Target, a YodL-like protein from Bacillaceae: MLEKIIRPKSYTKTYDVTIFQTPQFGQRKGYEKVYRMAVPAQDRMEALNQTFRLFNVPDRMPGDYKGRYITTGDIIFIDEGRRGHFYFRLEPGGWREVNRVIIR

Starting nanobody, numbered sequentially along the chain: EVQLVESGGGVVQPGRSLRLSCAASGFTISDYILHWVRQAPGKGLEWIGNIHYGGLKVYNPSLKSLVTISRDDSTNTLYLQMNSLRAEDTAIYYCARPDINKPPRGGGFDSWGKGTLVTVSS

The predicted pose of the binder on its target:
Amino acid sequence: MLEKIIRPKSYTKTYDVTIFQTPQFGQRKGYEKVYRMAVPAQDRMEALNQTFRLFNVPDRMPGDYKGRYITTGDIIFIDEGRRGHFYFRLEPGGWREVNRVIIR
Amino acid sequence: EVQLVESGGGVVQPGRSLRLSCAASGFTISDYILHWVRQAPGKGLEWIGNIHYGGLKVYNPSLKSLVTISRDDSTNTLYLQMNSLRAEDTAIYYCARPDINKPPRGGGFDSWGKGTLVTVSS
């Protein structure tokens, strides 16, 4: 019984996240890297959502960020090294994994 | 001509709720990120939140329990629902459209409404 009450300190990983945006909103090709950062999170989805929120709060986003507000159509790349490379595009229903060829 | 017109402000008692409207013309609101911002007397601008293409929303963490942003695409109108109002929520409330191709810190908004005053007073 007590084991269900005792929770370990938050178990988080550090995700290597890169934001890709097209030069102008609405373009479908020509994605460019606009920012890279470490995001502490419990899983990939949390890392994606934290990144989305962070780059939409003007006084909390990094001061050297030069990209647009993260919004639909933008891509986040997560580099997990040998565990894999994952690309996600933000769509109205949430994050969808996409093929890295879209970046090219 | 792009226009944003806020309405629904007024005097309300603490603890009450209020819904603000922002009527947009000259553009389709579902094609843009739209923002709510407020300015209390003698203070700077405070960002409240935004709504994205497809309905995704982000709120100022300090306000997220008190506000809800929505829109009606058929009437091209943005809404701000505010609950449990306090005296410190007294401010002029603005809706704003960003220049979608500019960084948030470098450009901000290309269109603003004139604002609607909310006064929270006993």

Nothing here was measured at the bench; every structure and every outcome was a computed prediction.

## Mutant 1: N50H and G54Y

Both mutations fell in CDR2, where N50 hydrogen-bonded to target N56 and G54 grazed target P92. Carrying N50H and G54Y, the binder was predicted to attach far less firmly. No reliable pose emerged, so the new contacts could not be read. Either larger side chain might have crowded the interface, and their effects could not be separated. The starting design remained the parent.

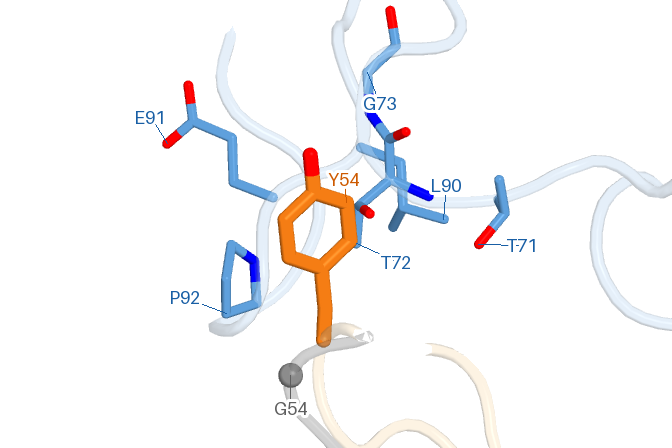
G54Y overlaid on the parent's pose, with the old side chain in gray, the new one in orange and target residues, including T72, L90 and P92, in blue. The close-ups each come from a single predicted structure, whose polar contacts are dashed; only those that persist from model to model count as bonds in the text.

## Mutant 2: P104T

P104, in CDR3, sat against target M61, R68 and Y69. Our model suggested that P104T severely hindered recognition of the target. The mutant could not be placed with confidence. Threonine branches close to the backbone and carries a hydroxyl, so its shape or polarity may have suited this niche poorly. The parent was kept.

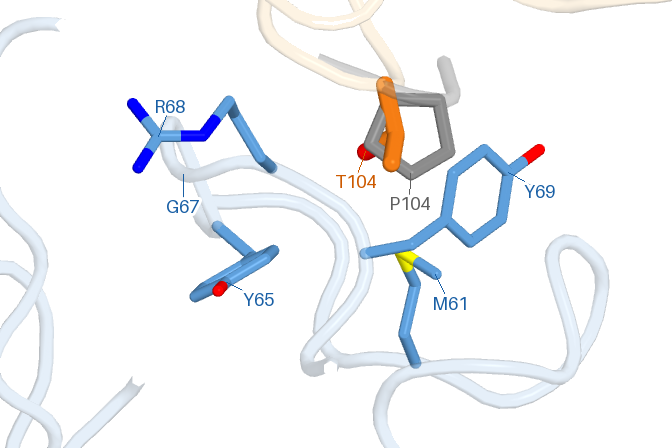
P104T among target M61, Y65, G67, R68 and Y69.

## Mutant 3: P104A

The same proline, resting on target M61, R68 and Y69, became alanine. The prediction flagged P104A as probably tighter than the parent.

A104 kept all three neighbours and added a backbone-to-backbone hydrogen bond with target G67. Nearby, binder P103 lost its packing with target K66, while binder R105 gave up a hydrogen bond to the backbone of target P58, made one to that of G63 and settled against M61. Alanine has the backbone NH that proline lacks, which plausibly allowed the bond to G67. Threonine has that NH too, so small size probably mattered as well. P104A was carried forward.

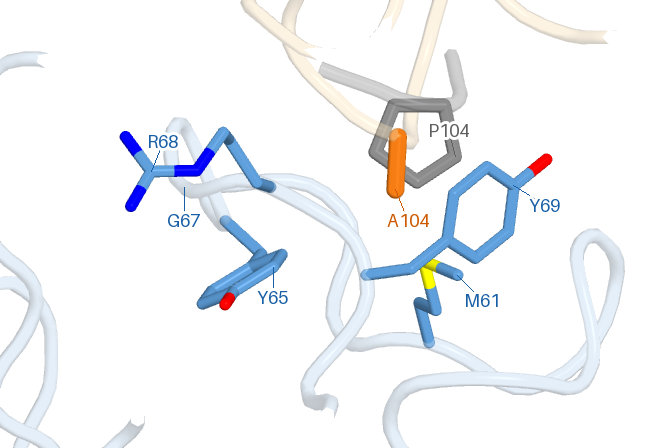
P104A beside target M61, G67, R68 and Y69.

## Mutant 4: P98L and R105L

In CDR3, P98 lay against target Y69, and R105 lay along target M61 and G63, hydrogen-bonding to the G63 backbone. The bottom line on P98L with R105L was much poorer predicted binding. Both leucines kept the packing partners of the residues they replaced, but the bond to G63 was gone. Losing arginine's polar tip was a plausible cause, although a cost from L98 could not be excluded. Neither mutation was retained.

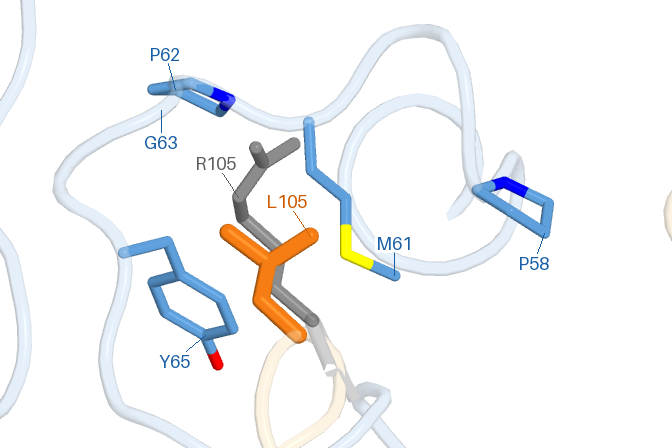
R105L with target P58, M61, G63 and Y65.

## Mutant 5: L56F

L56, in CDR2, touched the hydrophobic target residues F52 and L90. Against the target, L56F made for an essentially unchanged binder in the prediction. The ring kept both contacts and also reached target T72, E91, P92 and G94. The contacts did not explain why this wider footprint brought no gain. The parent kept L56.

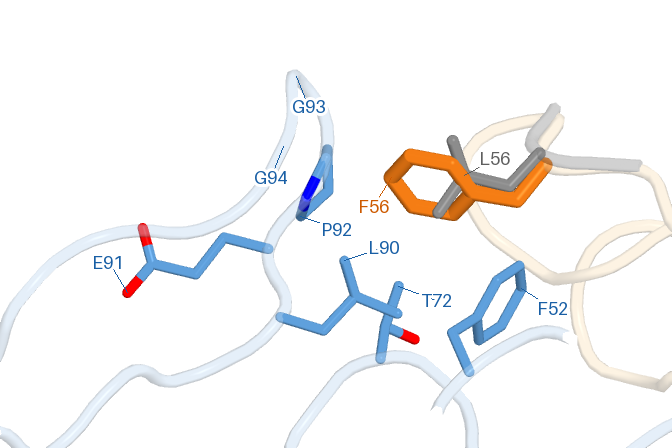
L56F near target F52, T72, L90, E91, P92 and G94.

## Mutant 6: H52S

Binder H52, in CDR2, nestled against target F52 and T71 and hydrogen-bonded to target N56 and T71. With H52S, the binder was expected to hold the target far less firmly. No dependable binding geometry was found. Serine was probably too short to bridge the two polar partners or fill the space left by the ring. H52 stayed.

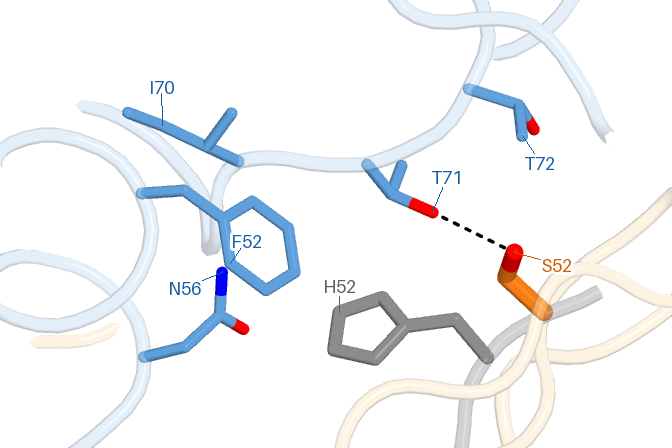
H52S with target F52, N56 and T71.

## Mutant 7: I33V

I33, in CDR1, leaned on target Y69 and T71. Our model suggested that I33V hindered recognition of the target. V33 no longer reached Y69 and only brushed T71. Valine is one carbon shorter than isoleucine, and that carbon appeared to close the gap to this target loop. The mutation was dropped.

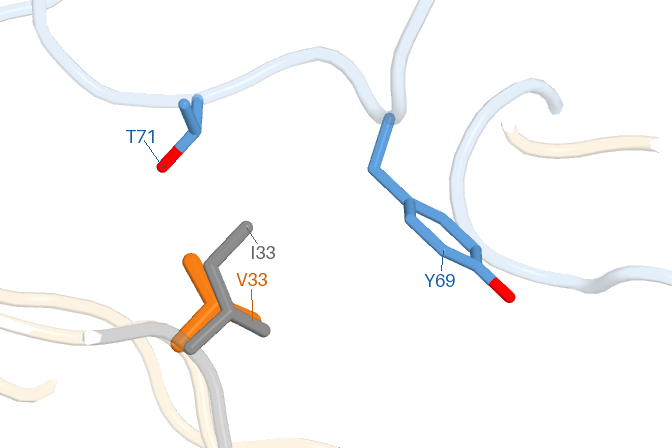
I33V opposite target Y69 and T71.

## Mutant 8: P98K

P98, which met target Y69 from the start of CDR3, became lysine. P98K was flagged in the prediction as probably tighter than the parent. K98 made only glancing contact with Y69, while framework residue P61 picked up target V57. These contacts did little to account for the gain. Removing proline's backbone constraint might have let CDR3 settle better, though leucine here had not rescued mutant 4. P98K joined P104A in the parent.

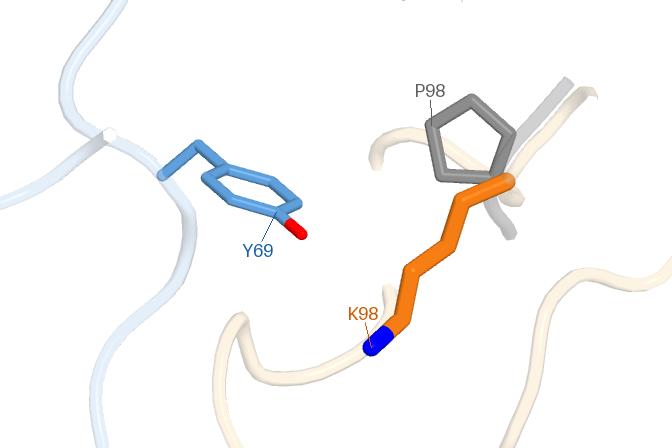
P98K next to target Y69.

## Mutant 9: G54D and A104P

Binder G54 skimmed target P92, and binder A104 sat against target M61, R68 and Y69, with its backbone bonded to that of G67. The net result of G54D with A104P was much poorer computed binding. The pose was too uncertain to interpret. Proline cannot donate a backbone hydrogen bond, but the starting design had docked with P104, so the added bulk or charge of D54 may also have contributed. The parent was unchanged.

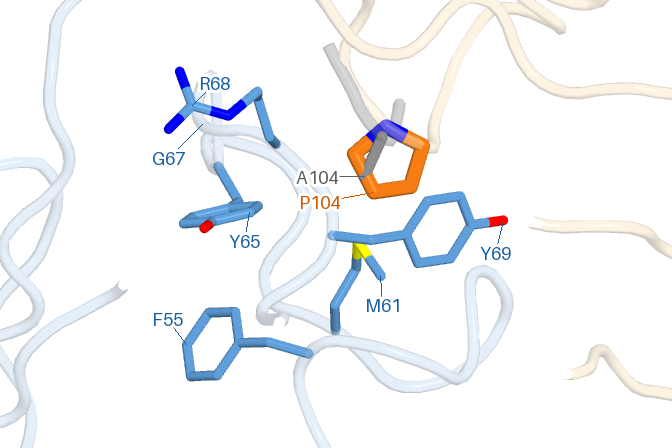
A104P among target M61, Y65, G67, R68 and Y69.

## Mutant 10: H52F

Binder H52 offered a ring to target F52 and T71, and hydrogen bonds to target N56 and T71. Against the target, H52F made for a far worse predicted binder. The mutant had no trustworthy pose. Phenylalanine keeps a ring but lacks histidine's nitrogens. Taken with H52S, this suggested that the site needed both the shape and the hydrogen bonding of histidine, which was retained.

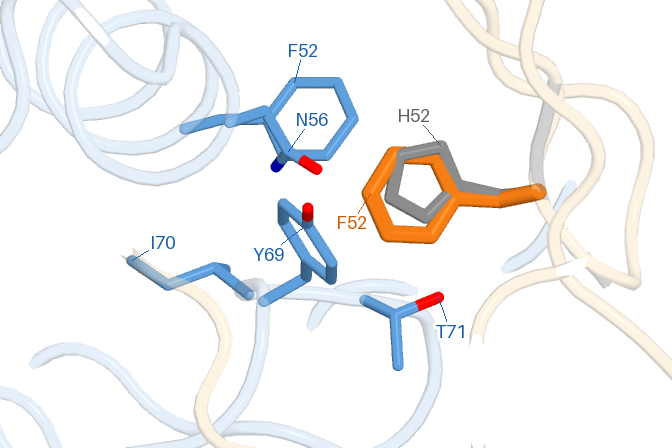
H52F superimposed on the parent's pose, with target F52, N56, Y69 and T71.

## Mutant 11: L56F and I100L

L56 in CDR2 contacted target F52 and L90, and I100 in CDR3 contacted target F25. Carrying L56F and I100L, the binder was predicted to attach more firmly.

F56 extended its patch to target E91, P92 and G94, and L100 stayed on F25. Elsewhere, binder Y53 gained a backbone hydrogen bond to target T72, binder K98 closed onto target Y69, and binder A104 reached target Y65. L56F alone had been neutral in an earlier parent, so the gain may have come from leucine's different branching or from the two loops seating together; I100L was not tested alone. Both mutations were carried forward.

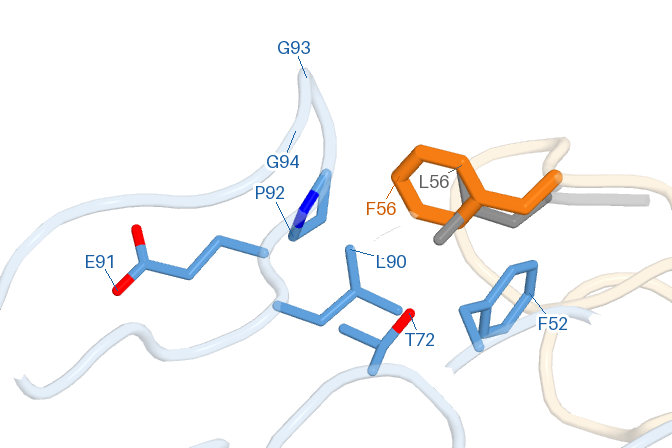
L56F alongside target F52, L90, E91, P92 and G94.

## Mutant 12: N50F and N101L

N50 in CDR2 hydrogen-bonded to target N56, and N101 in CDR3 to the backbone of target F25. Our model suggested that N50F with N101L greatly impaired recognition. It gave no convincing placement of the binder. Neither new side chain can hydrogen-bond, so both polar links were presumably lost, but the share of each in the outcome was unknown. Both asparagines stayed.

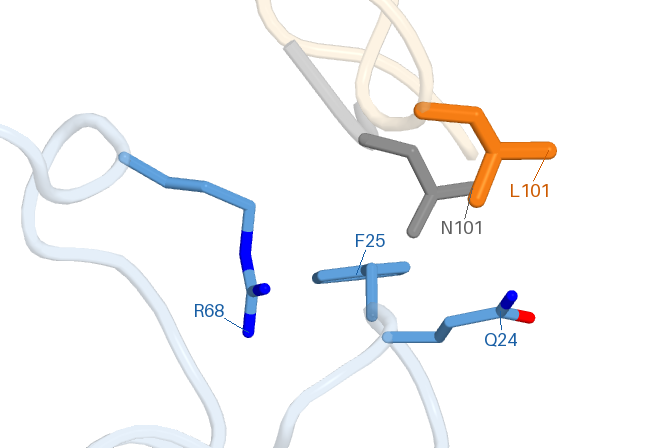
N101L overlaid on the parent's pose, near target Q24, F25 and R68.

## Mutant 13: I33M

Binder I33, in contact with target Y69 and T71, became methionine. The prediction flagged I33M as probably looser than the parent. M33 held on to Y69 but lost T71. Binder Y53 gained contact with target F25 while losing target P92 and its backbone bond to target T72. Since both shorter valine and longer, unbranched methionine fell behind, isoleucine's particular shape seemed to matter. It remained in the parent.

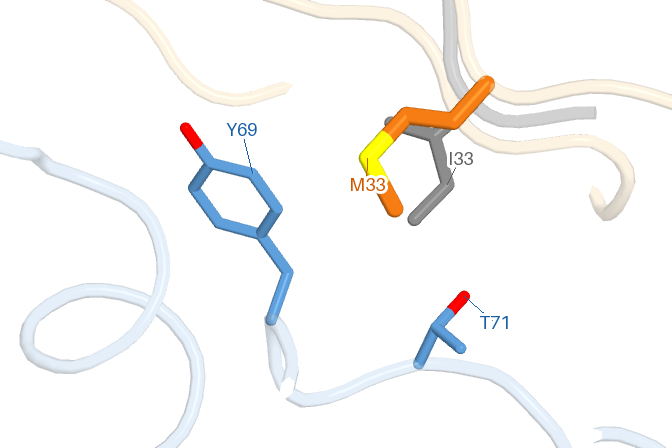
I33M facing target Y69 and T71.

## Mutant 14: V58A

V58, in CDR2, rested on the target's helical residues F52, R53 and N56. The bottom line on V58A was that predicted binding was about the same. A58 made only light contact with target F52, N56 and V57, which suggested that valine's packing on the helix had contributed little. With no advantage to the mutant, the parent kept V58.

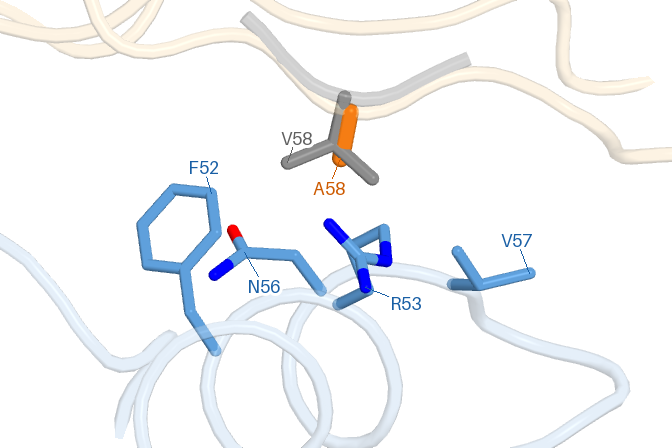
V58A with target F52, R53, N56 and V57.

## Mutant 15: R105E

Binder R105 ran along target M61, G63 and Y65 and hydrogen-bonded to the G63 backbone. Against the target, R105E made for a worse binder as modelled. E105 kept only a faint contact with Y65, and binder A104 lost its packing with that residue. Glutamate is shorter than arginine and cannot donate a hydrogen bond to a backbone carbonyl, which probably left this target loop poorly held. R105 was retained.

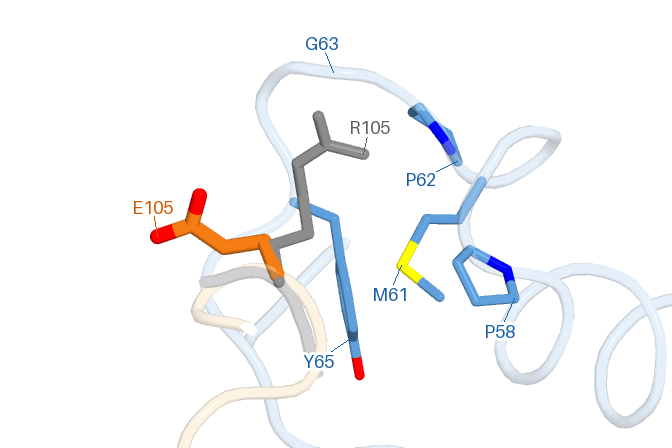
R105E beside target M61, P62, G63 and Y65.

## Mutant 16: F56L and L100V

Binder F56 covered target F52, L90, E91, P92 and G94, and binder L100 met target F25. With F56L and L100V, the binder was expected to attach less firmly.

L56 reached only F52 and L90, while V100 kept F25 and added a backbone hydrogen bond to target R68. Binder Y53 lost its backbone bond to target T72, and binder K98 its packing with target Y69. Both had appeared in mutant 11, so the smaller side chains may have undone that seating, though neither could be singled out. The parent stood.

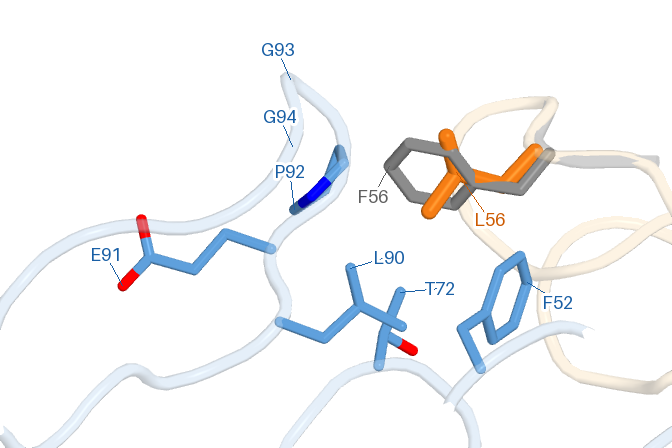
F56L near target F52, L90, E91, P92 and G94.

## Mutant 17: K98P

Binder K98, now lying against target Y69, was returned to proline. Our model suggested that K98P strongly hindered recognition of the target. P98 hardly reached Y69, binder Y53 lost its backbone bond to target T72, and binder A104 lost target Y65. Changes across two loops suggested that position 98 influenced how the whole binding face sat, and the direction agreed with mutant 8. K98 stayed.

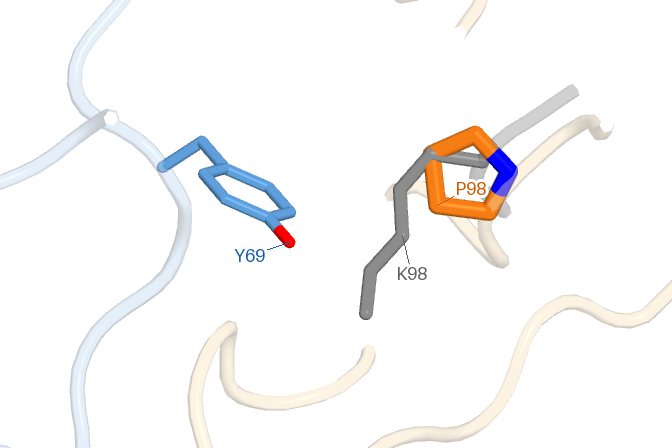
K98P next to target Y69.

## Mutant 18: V58F

Binder V58, on target F52, R53 and N56, became phenylalanine. V58F was flagged by the prediction as probably looser than the parent. F58 touched the same residues, but its neighbours lost contacts: framework W47 with target N56, binder H52 with target F52, and the backbone of binder Y53 with target T72. Given that alanine had been tolerated, the large ring probably propped the binder away from the helix. It was not carried forward.

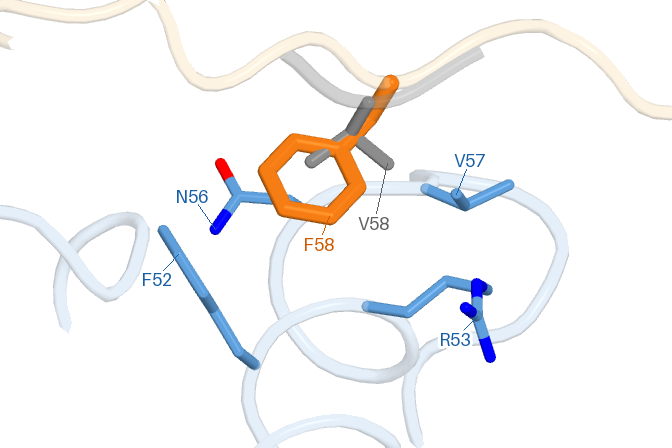
V58F against target F52, R53, N56 and V57.

## Mutant 19: N50Y and P103H

Binder N50 hydrogen-bonded to target N56, while P103 in CDR3 only skirted target K66, G67 and R68. The upshot of N50Y with P103H was much poorer predicted binding. No credible pose was obtained. Every mutant with a ring at position 50 had ended this way, which hinted at a tight polar site, but each had carried a second mutation that could have been responsible. The parent was kept.

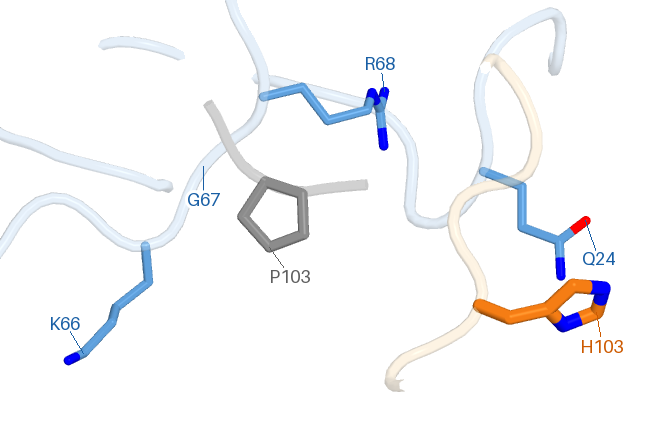
P103H laid over the parent's pose, with target Q24, K66, G67 and R68.

## The best design and what the target favored

The top-ranked design was mutant 11, which differed from the start by L56F, P98K, I100L and P104A. It was predicted to bind far better than the start, and its interface was modelled with confidence.

Its sequence: EVQLVESGGGVVQPGRSLRLSCAASGFTISDYILHWVRQAPGKGLEWIGNIHYGGFKVYNPSLKSLVTISRDDSTNTLYLQMNSLRAEDTAIYYCARKDLNKPARGGGFDSWGKGTLVTVSS

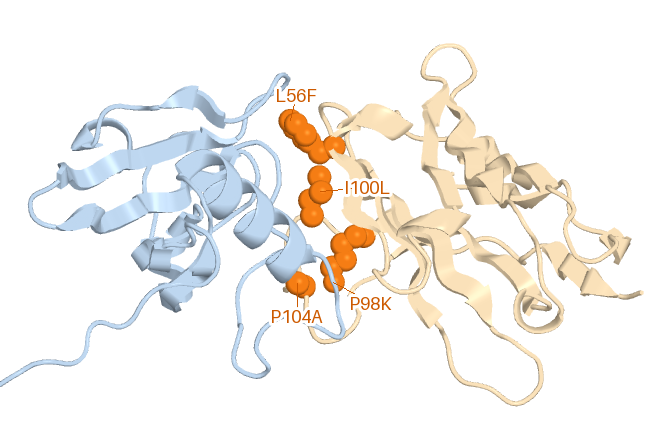
The whole final complex, with the target in pale blue, the binder in pale orange and the side chains that differ from the start as orange spheres.

In CDR2, the predictions favored histidine at binder position 52, where it bridged target N56 and T71; neither a small polar side chain nor a nonpolar ring could replace it. They also favored keeping binder N50 and N101 as hydrogen-bond partners, and glycine at 54, although these were only ever changed in double mutants.

Along the target loop from M61 to T71, the predictions favored a close fit and bonds to the backbone. That meant a small residue with a free NH at binder position 104, as alanine provided, and a long hydrogen-bond donor at 105, as arginine provided. Isoleucine at 33 and lysine at 98 were preferred beside target Y69. For the hydrophobic contacts, binder F56 on target F52 and L90 and binder L100 on target F25 were favored as a pair, and position 58 accepted either valine or alanine.

The binder residues to avoid, by these predictions, were proline at 98, proline or threonine at 104, glutamate at 105, valine or methionine at 33, and a bulky ring at 58 and probably at 50.